# Mutating a minibinder against an SGNH hydrolase-type esterase

The binder covered a surface made mostly of loops, with parts of a few helices, on an SGNH hydrolase-type esterase domain-containing protein from Lentisphaerota. Arginines and acidic residues lay there among phenylalanines, histidines, a methionine and a cysteine. The 83-residue binder met this surface mainly with its first two helices, while its fourth helix reached a target proline.

Target sequence (possibly one domain of the protein): MSPRSCIPCPKIENDAYDWYKRHETRCELTKKNSYDIVFIGDSITHFWADEDGVTHGVEVWREYYGRRRVLNLGFGFDRTQNVLWRLEHGELDGQCPKLVVLNIGTNQFSATPNYPCDTSADAAEGIKAVIARLRAMFPETELIVMAVLPRGTKEMEYREKISETNAIVREYAKTLPHTEYLDLSARFTYPDGSLKRELYRDCLTHLTPAGYRIWAEALEPRIRHILKED

Starting binder: SEKIRELKEEIVVVLAEDGGFTDEQVDPILDRGLSEEELEELKDALKEVRDEFKASGNTDIKELNKAFKEVVAKMLGDESIMQ

Predicted structure:
Amino acid sequence: MSPRSCIPCPKIENDAYDWYKRHETRCELTKKNSYDIVFIGDSITHFWADEDGVTHGVEVWREYYGRRRVLNLGFGFDRTQNVLWRLEHGELDGQCPKLVVLNIGTNQFSATPNYPCDTSADAAEGIKAVIARLRAMFPETELIVMAVLPRGTKEMEYREKISETNAIVREYAKTLPHTEYLDLSARFTYPDGSLKRELYRDCLTHLTPAGYRIWAEALEPRIRHILKED
Amino acid sequence: SEKIRELKEEIVVVLAEDGGFTDEQVDPILDRGLSEEELEELKDALKEVRDEFKASGNTDIKELNKAFKEVVAKMLGDESIMQ
Repeated sequence: MSPRSCIPCPKIENDAYDWYKRHETRCELTKKNSYDIVFIGDSITHFWADEDGVTHGVEVWREYYGRRRVLNLGFGFDRTQNVLWRLEHGELDGQCPKLVVLNIGTNQFSATPNYPCDTSADAAEGIKAVIARLRAMFPETELIVMAVLPRGTKEMEYREKISETNAIVREYAKTLPHTEYLDLSARFTYPDGSLKRELYRDCLTHLTPAGYRIWAEALEPRIRHILKED
Repeated sequence: SEKIRELKEEIVVVLAEDGGFTDEQVDPILDRGLSEEELEELKDALKEVRDEFKASGNTDIKELNKAFKEVVAKMLGDESIMQ
């Protein structure tokens, strides 16, 4: 029986934004435009640059991506199964991007009234399913798979589950063509494992502009190469 | 301050681990600009509700989540949290 993380699923949470309308709007954008770079993810990607609500990194987004053809497919609260559903329902139909940046999985560990926490293995299966779907859709597109960032206090169970999931996904990514694994965890923590609080908002999951700058800087050399701007 | 930061971290743990709040629900609570005294009151109220819930033998996260939302809404005067 496939884990729920691998079964395409529409909206799960009671979002502060209209999840279905955001999906429909994004499908309209991909019908009318061609994008070179697509970011796929959850709230961490969504809040980098959200035209409809709270944004924590828009100055960084504009600085690095404002003059490029870049699409933000971050959806707050999304889990791997939500991304699978969106990909099945046209969000990237007709596109042939040069690069996809994937950052998904942290919400597999967020137990809510609507979703029990996934095991590390099931979270990894969900991320692998998204990667496999993207590889099938875009055989020539470069894919950067981001390690799930550390979150929460050291006492919370997120760290061990994230580390275990990341190890599985990292090894899987190595087996695939056109696929890179990028782990920024060491840039977001001190040696004792505590979060660099200037990079995180007080919820200990979402990023500040400084956190997004680290991410954008890490991507920039690879983006320039892929887009032939160097 | 360091004390405010510590109180916010305790609140994150209680809301997320015990109450099943998403980070998108937690962010606006912590961004409200609550004083150290208000944060301590919120922390204590949440822990009291949690402890009473556990003492009653109730394990339904949906009920605890709802109870936490009522505490937050009352203390912040913001019914939108009840969504």

Every structure and outcome here was computed, and none was measured. Each design was built from, and compared with, the best one so far, called the working design.

## 1. D23W

D23W was predicted to bind far worse. In helix 2, the binder's Asp23 had formed a salt bridge with target Arg151, hydrogen-bonded to Thr205 and rested against His206. The variant could not be placed reliably, probably because a bulky, neutral indole cannot replace a small carboxylate in this polar site.

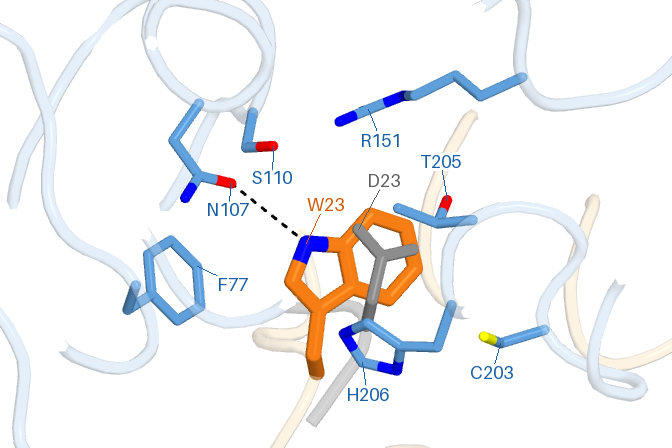
D23W near target Arg151, Thr205 and His206, with the old side chain gray, the new one orange and target residues blue. Dashes in these pictures mark polar contacts in a single prediction; the discussion ignores those that don't recur across predictions.

## 2. E17F + M82L

With E17F + M82L, predicted affinity was much lower. The binder's Glu17, in helix 1, had leaned on target Met156, whereas its loop residue Met82 had no consistent contact. No dependable binding mode emerged. Position 17 was the likelier cause, but the pairing left that unproven.

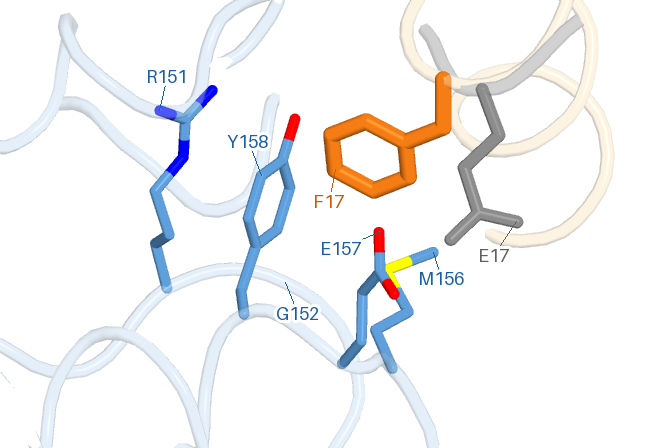
E17F beside target Met156, Glu157 and Tyr158.

## 3. D27T + L30W

The pair D27T + L30W was predicted to bind much worse, and its placement was uncertain. In helix 2, Asp27 had touched target Cys203 and hydrogen-bonded to His206, while Leu30 lay against target Asp202. Threonine removed a charge and tryptophan added bulk, and either could have disturbed the fit.

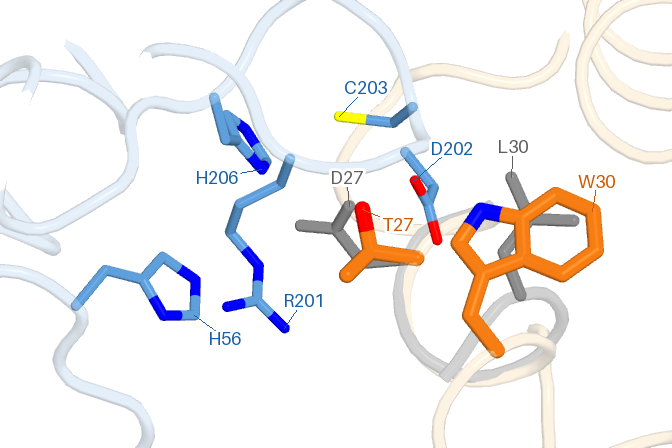
D27T + L30W overlaid on the earlier pose, near target Asp202, Cys203 and His206.

## 4. V12R

Predicted affinity fell sharply with V12R. The binder's Val12, in helix 1, had made a nonpolar contact with target Cys203. The arginine variant found no convincing pose, suggesting that the site had little room for a long, charged side chain. The starting binder remained the working design.

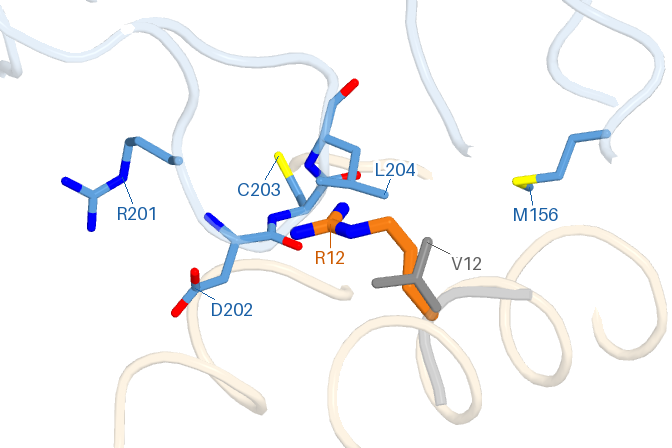
V12R overlaid on the earlier pose, near target Met156, Cys203 and Leu204.

## 5. E17K

E17K was predicted to bind better and became the working design. Where Glu17 had rested on target Met156, Lys17 hydrogen-bonded to the backbone of target Glu155. The binder's Val12 also gained contact with Met156, and its Val13 with Glu155. A long, positive hydrogen-bond donor plausibly suited this acidic stretch and helped helix 1 settle against it.

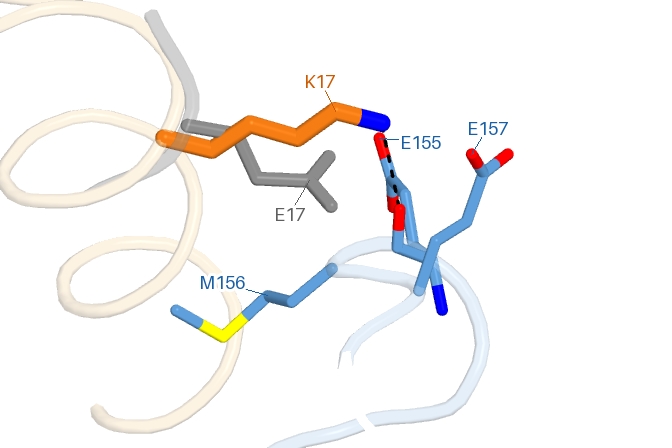
E17K beside target Glu155, Met156 and Glu157.

## 6. D27P + K62L

For D27P + K62L, predicted affinity was far lower, with no trustworthy pose. Proline could not reproduce the hydrogen bond from Asp27 to target His206, and may have distorted helix 2. Lys62, in helix 4, had touched target Pro113, and the effect of replacing it could not be separated out.

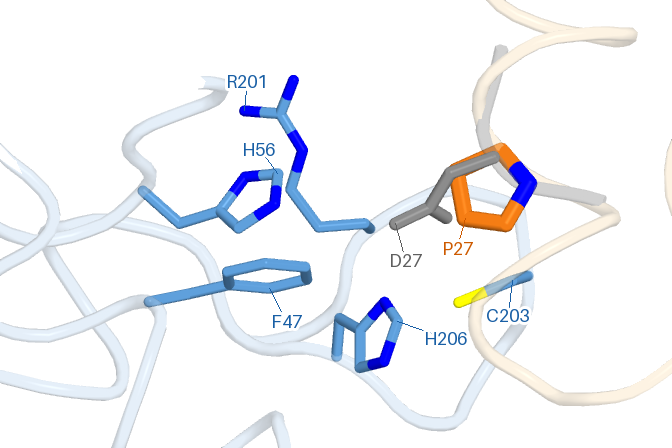
D27P overlaid on the earlier pose, near target His56, Cys203 and His206.

## 7. E24W

The E24W design was predicted to bind far worse. Glu24, in helix 2, had nestled among target Phe47, Phe77 and His206, hydrogen-bonding to the Phe77 backbone. Trp24 kept Phe47 but otherwise lay against target Asp15, Ala16, Tyr17 and His46. The binder's Leu30 gained contact with Cys203, but its Asp23 lost the bond to Thr205. The new packing apparently could not repay the lost polar anchoring.

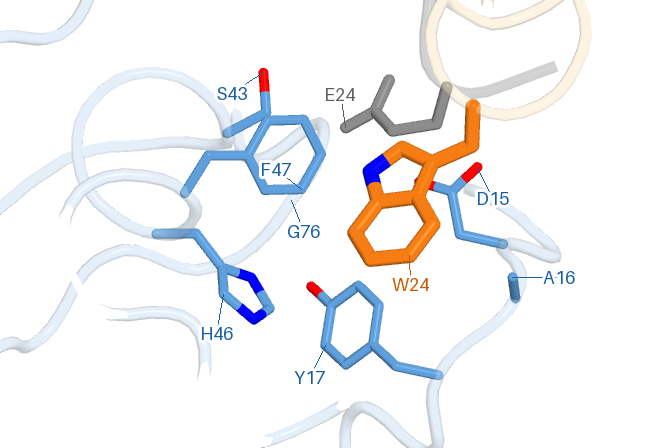
E24W among target Asp15, Ala16, Tyr17, His46 and Phe47.

## 8. E24A

E24A gave a much lower predicted affinity. Ala24 touched only target Asp15 and Ala16. Its neighbor Asp23 gained a hydrogen bond to target His206 but lost its links to Arg151 and Thr205. Since both a large and a small replacement did this much harm, the glutamate's own backbone bond probably helped hold helix 2 in position.

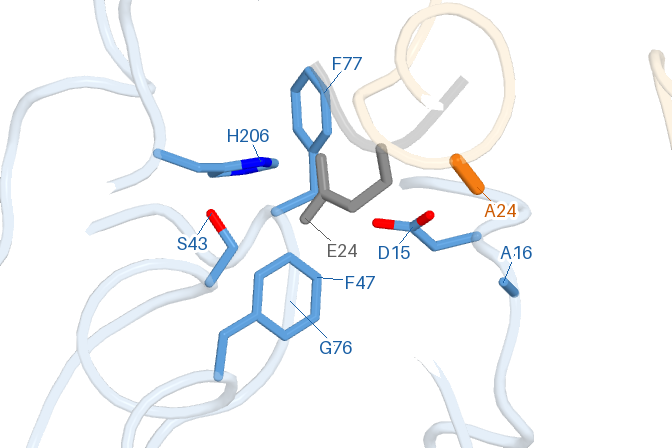
E24A near target Asp15, Ala16, Phe77 and His206.

## 9. N65R

N65R was predicted to bind much worse and left the binder without a well-defined position. Asn65, in helix 4, had sat against target Pro113. Arginine may have been too long there, although this modest contact hardly explained so large a loss.

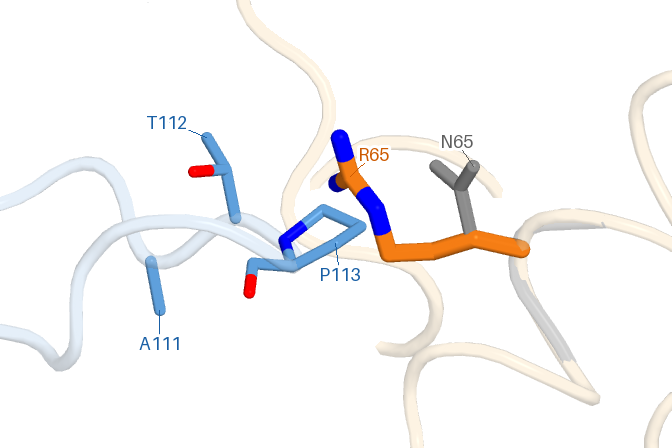
N65R overlaid on the earlier pose, beside target Ala111, Thr112 and Pro113.

## 10. K17N + D31N

Together, K17N + D31N lowered predicted affinity greatly. The shorter Asn17 touched target Met156 instead of bonding to the Glu155 backbone. In helix 2, Asp31 had formed a salt bridge with target Arg201 while lying near the like-charged Asp202, and Asn31 only grazed them. The binder's Asp27 picked up a bridge to Arg201, apparently without compensating. Neither mutation could be blamed alone.

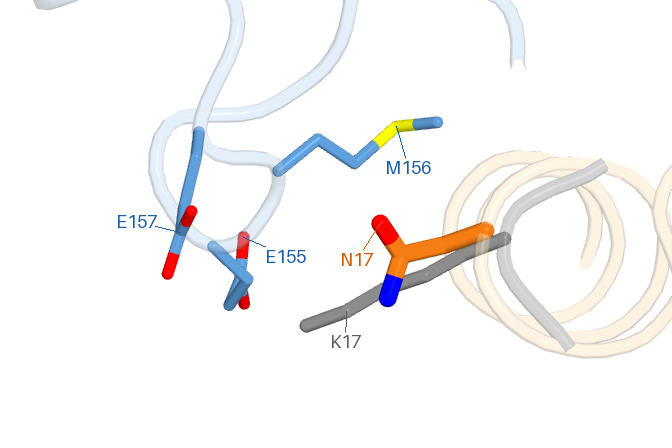
K17N beside target Glu155, Met156 and Glu157.

## 11. D31Y

With D31Y, the binder was predicted to bind worse. Tyr31 gave up the salt bridge, lay against target Arg201 and Asp202, and hydrogen-bonded to the Asp202 backbone. The binder's Asp27 bridged to Arg201 and its Leu30 reached Cys203, but Glu24 lost contact with target His206 and Asp27 lost its hydrogen bond to it. Those losses may have outweighed the gains.

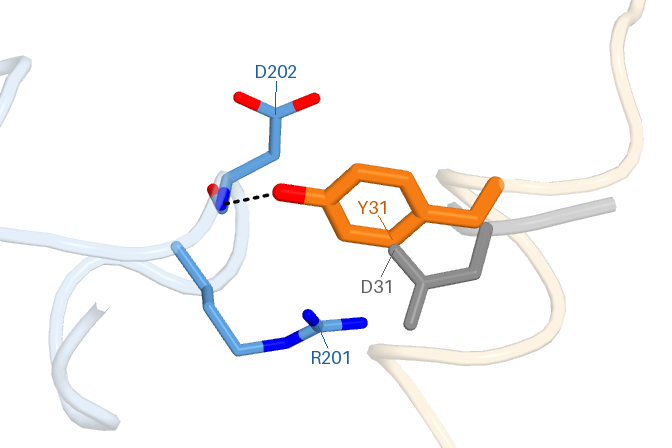
D31Y beside target Arg201 and Asp202.

## 12. K17H + G20V

Predicted affinity was far lower for K17H + G20V, and no reliable complex formed. Histidine is shorter than lysine and mostly neutral, so it may have missed the target's Glu155 backbone. The binder's loop residue Gly20 had skimmed target Ala111, Thr112 and Pro113, and valine could have crowded them or strained the loop.

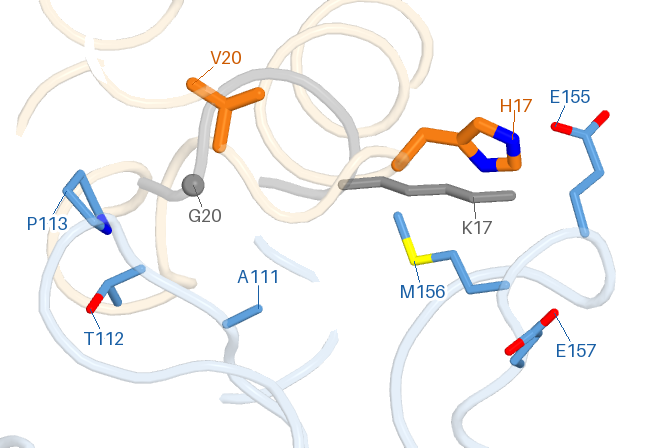
K17H + G20V near target Ala111 to Pro113 and Glu155 to Glu157.

## 13. D27I

D27I was predicted to bind far worse, with no settled pose. Isoleucine might suit target Cys203, but it cannot make the hydrogen bond that Asp27 had made to His206. This lone mutation suggested that position 27 needed a polar tip, consistent with the earlier threonine and proline designs, which also lacked the carboxylate.

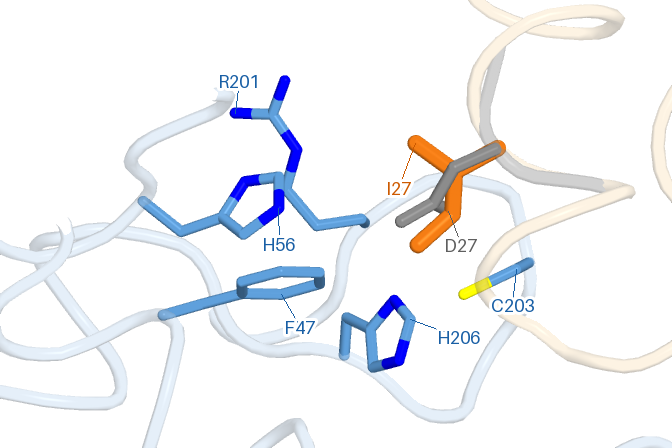
D27I overlaid on the earlier pose, near target Arg201, Cys203 and His206.

## 14. I61Y

The predicted affinity of I61Y was lower. Ile61, in helix 4, had only brushed target Ala111, Thr112 and Pro113, and Tyr61 made no lasting contact. The larger ring added nothing to the interface, and the contacts offered no clear reason for the decline.

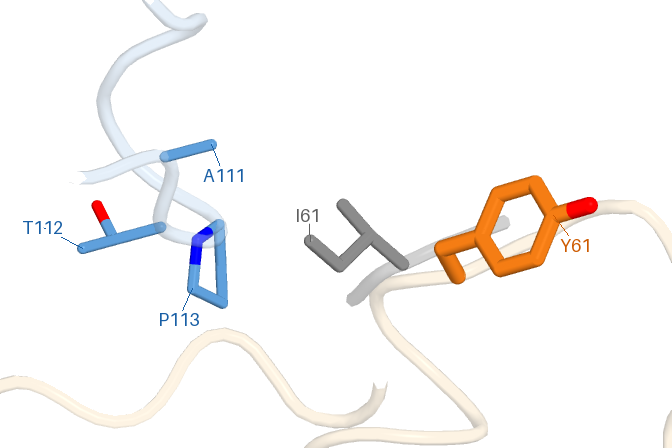
I61Y near target Ala111, Thr112 and Pro113.

## 15. L30A

L30A was predicted to bind much worse, and the binder's position became uncertain. Leu30 had covered target Asp202, which a methyl group would struggle to reach. Together with the earlier tryptophan design, this hinted at a preference for a medium-sized side chain, though only alanine was tested alone.

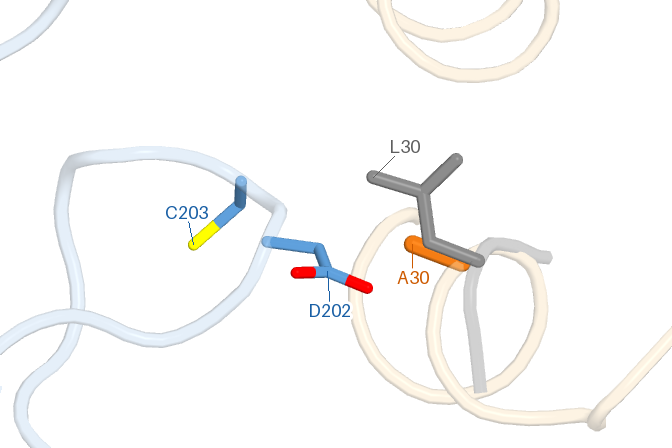
L30A beside target Asp202 and Cys203.

## 16. E9Y + V12A

After E9Y + V12A, predicted affinity was far lower and no credible pose remained. In helix 1, Glu9 had touched target Thr153 and formed a salt bridge with Arg197, while Val12 met target Met156 and Cys203. Tyrosine removed the charge and alanine shrank the nonpolar contact, so either could have been responsible. The E17K binder was still the working design.

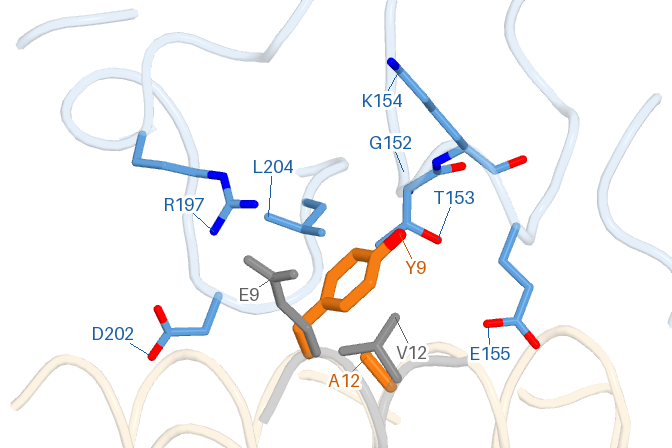
E9Y + V12A overlaid on the earlier pose, near target Thr153, Arg197 and Leu204.

## 17. E9D + D27E

E9D + D27E had higher predicted affinity and became the working design. Asp9 preserved the contacts with target Thr153 and Arg197. Glu27 kept those with target Cys203 and His206, and added a hydrogen bond to His56 and a salt bridge with Arg201. An extra methylene plausibly let the carboxylate reach more partners, although neither mutation was tested alone.

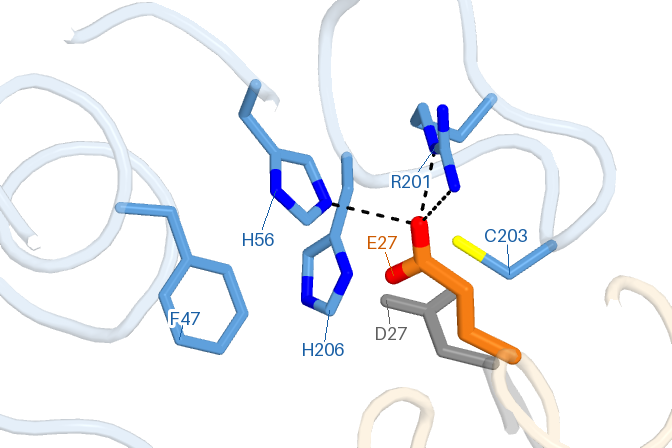
D27E among target His56, Arg201, Cys203 and His206.

## 18. K8L

K8L was predicted to bind far worse and was not kept. Lys8, in helix 1, had lain against target Asp202 and formed a salt bridge with it. The leucine variant could not be placed with confidence, probably because it left that acidic residue without its positive partner.

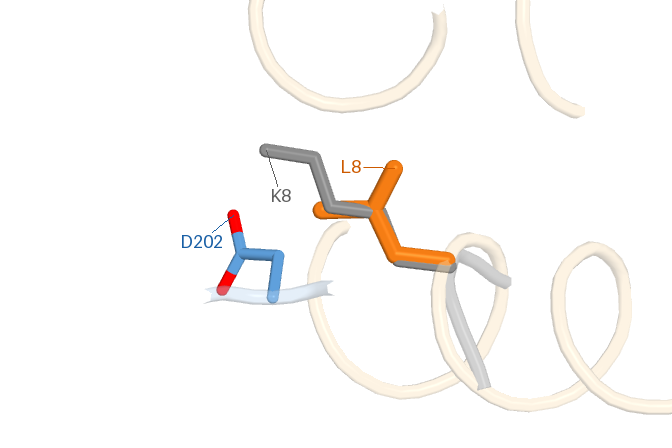
K8L overlaid on the earlier pose, beside target Asp202.

## The final design

The best overall was design 17, carrying E9D + E17K + D27E. It was predicted to bind far better than the starting binder, with a confidently modelled interface.

Final binder: SEKIRELKDEIVVVLAKDGGFTDEQVEPILDRGLSEEELEELKDALKEVRDEFKASGNTDIKELNKAFKEVVAKMLGDESIMQ

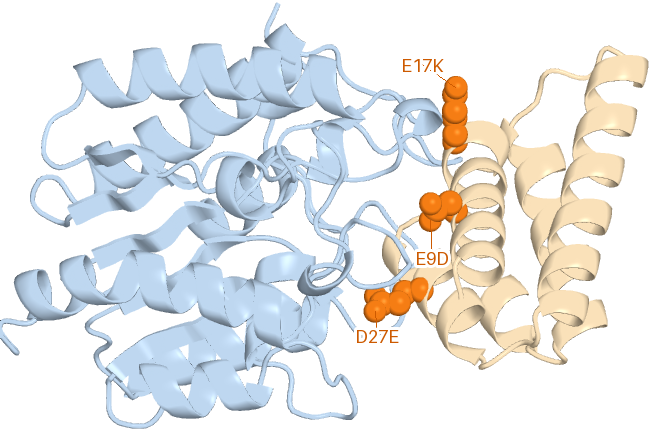
The final complex, with the target pale blue, the binder pale orange and side chains that differ from the start as orange spheres.

## What this target wants from a binder

The predictions favored a row of carboxylates on binder helix 2. Asp23 engaged target Arg151 and Thr205, Glu24 bonded to Ser43 and the Phe77 backbone, Glu27 reached His56, His206 and Arg201, and Asp31 also paired with Arg201. Leucine suited position 30, against target Asp202.

On helix 1, they favored lysine at 8 for target Asp202, an acid at 9 for Arg197, a compact nonpolar residue at 12 for Met156 and Cys203, and lysine at 17 for the Glu155 backbone. On helix 4, Ile61 and Asn65 were best left alone near target Pro113.

The changes to avoid, according to these predictions, were replacing paired charges with nonpolar or aromatic groups, placing arginine at 12 or 65, and trimming Glu24 or Leu30 to alanine. The favored designs kept the existing salt bridges and adjusted side-chain charge or length to reach further polar partners.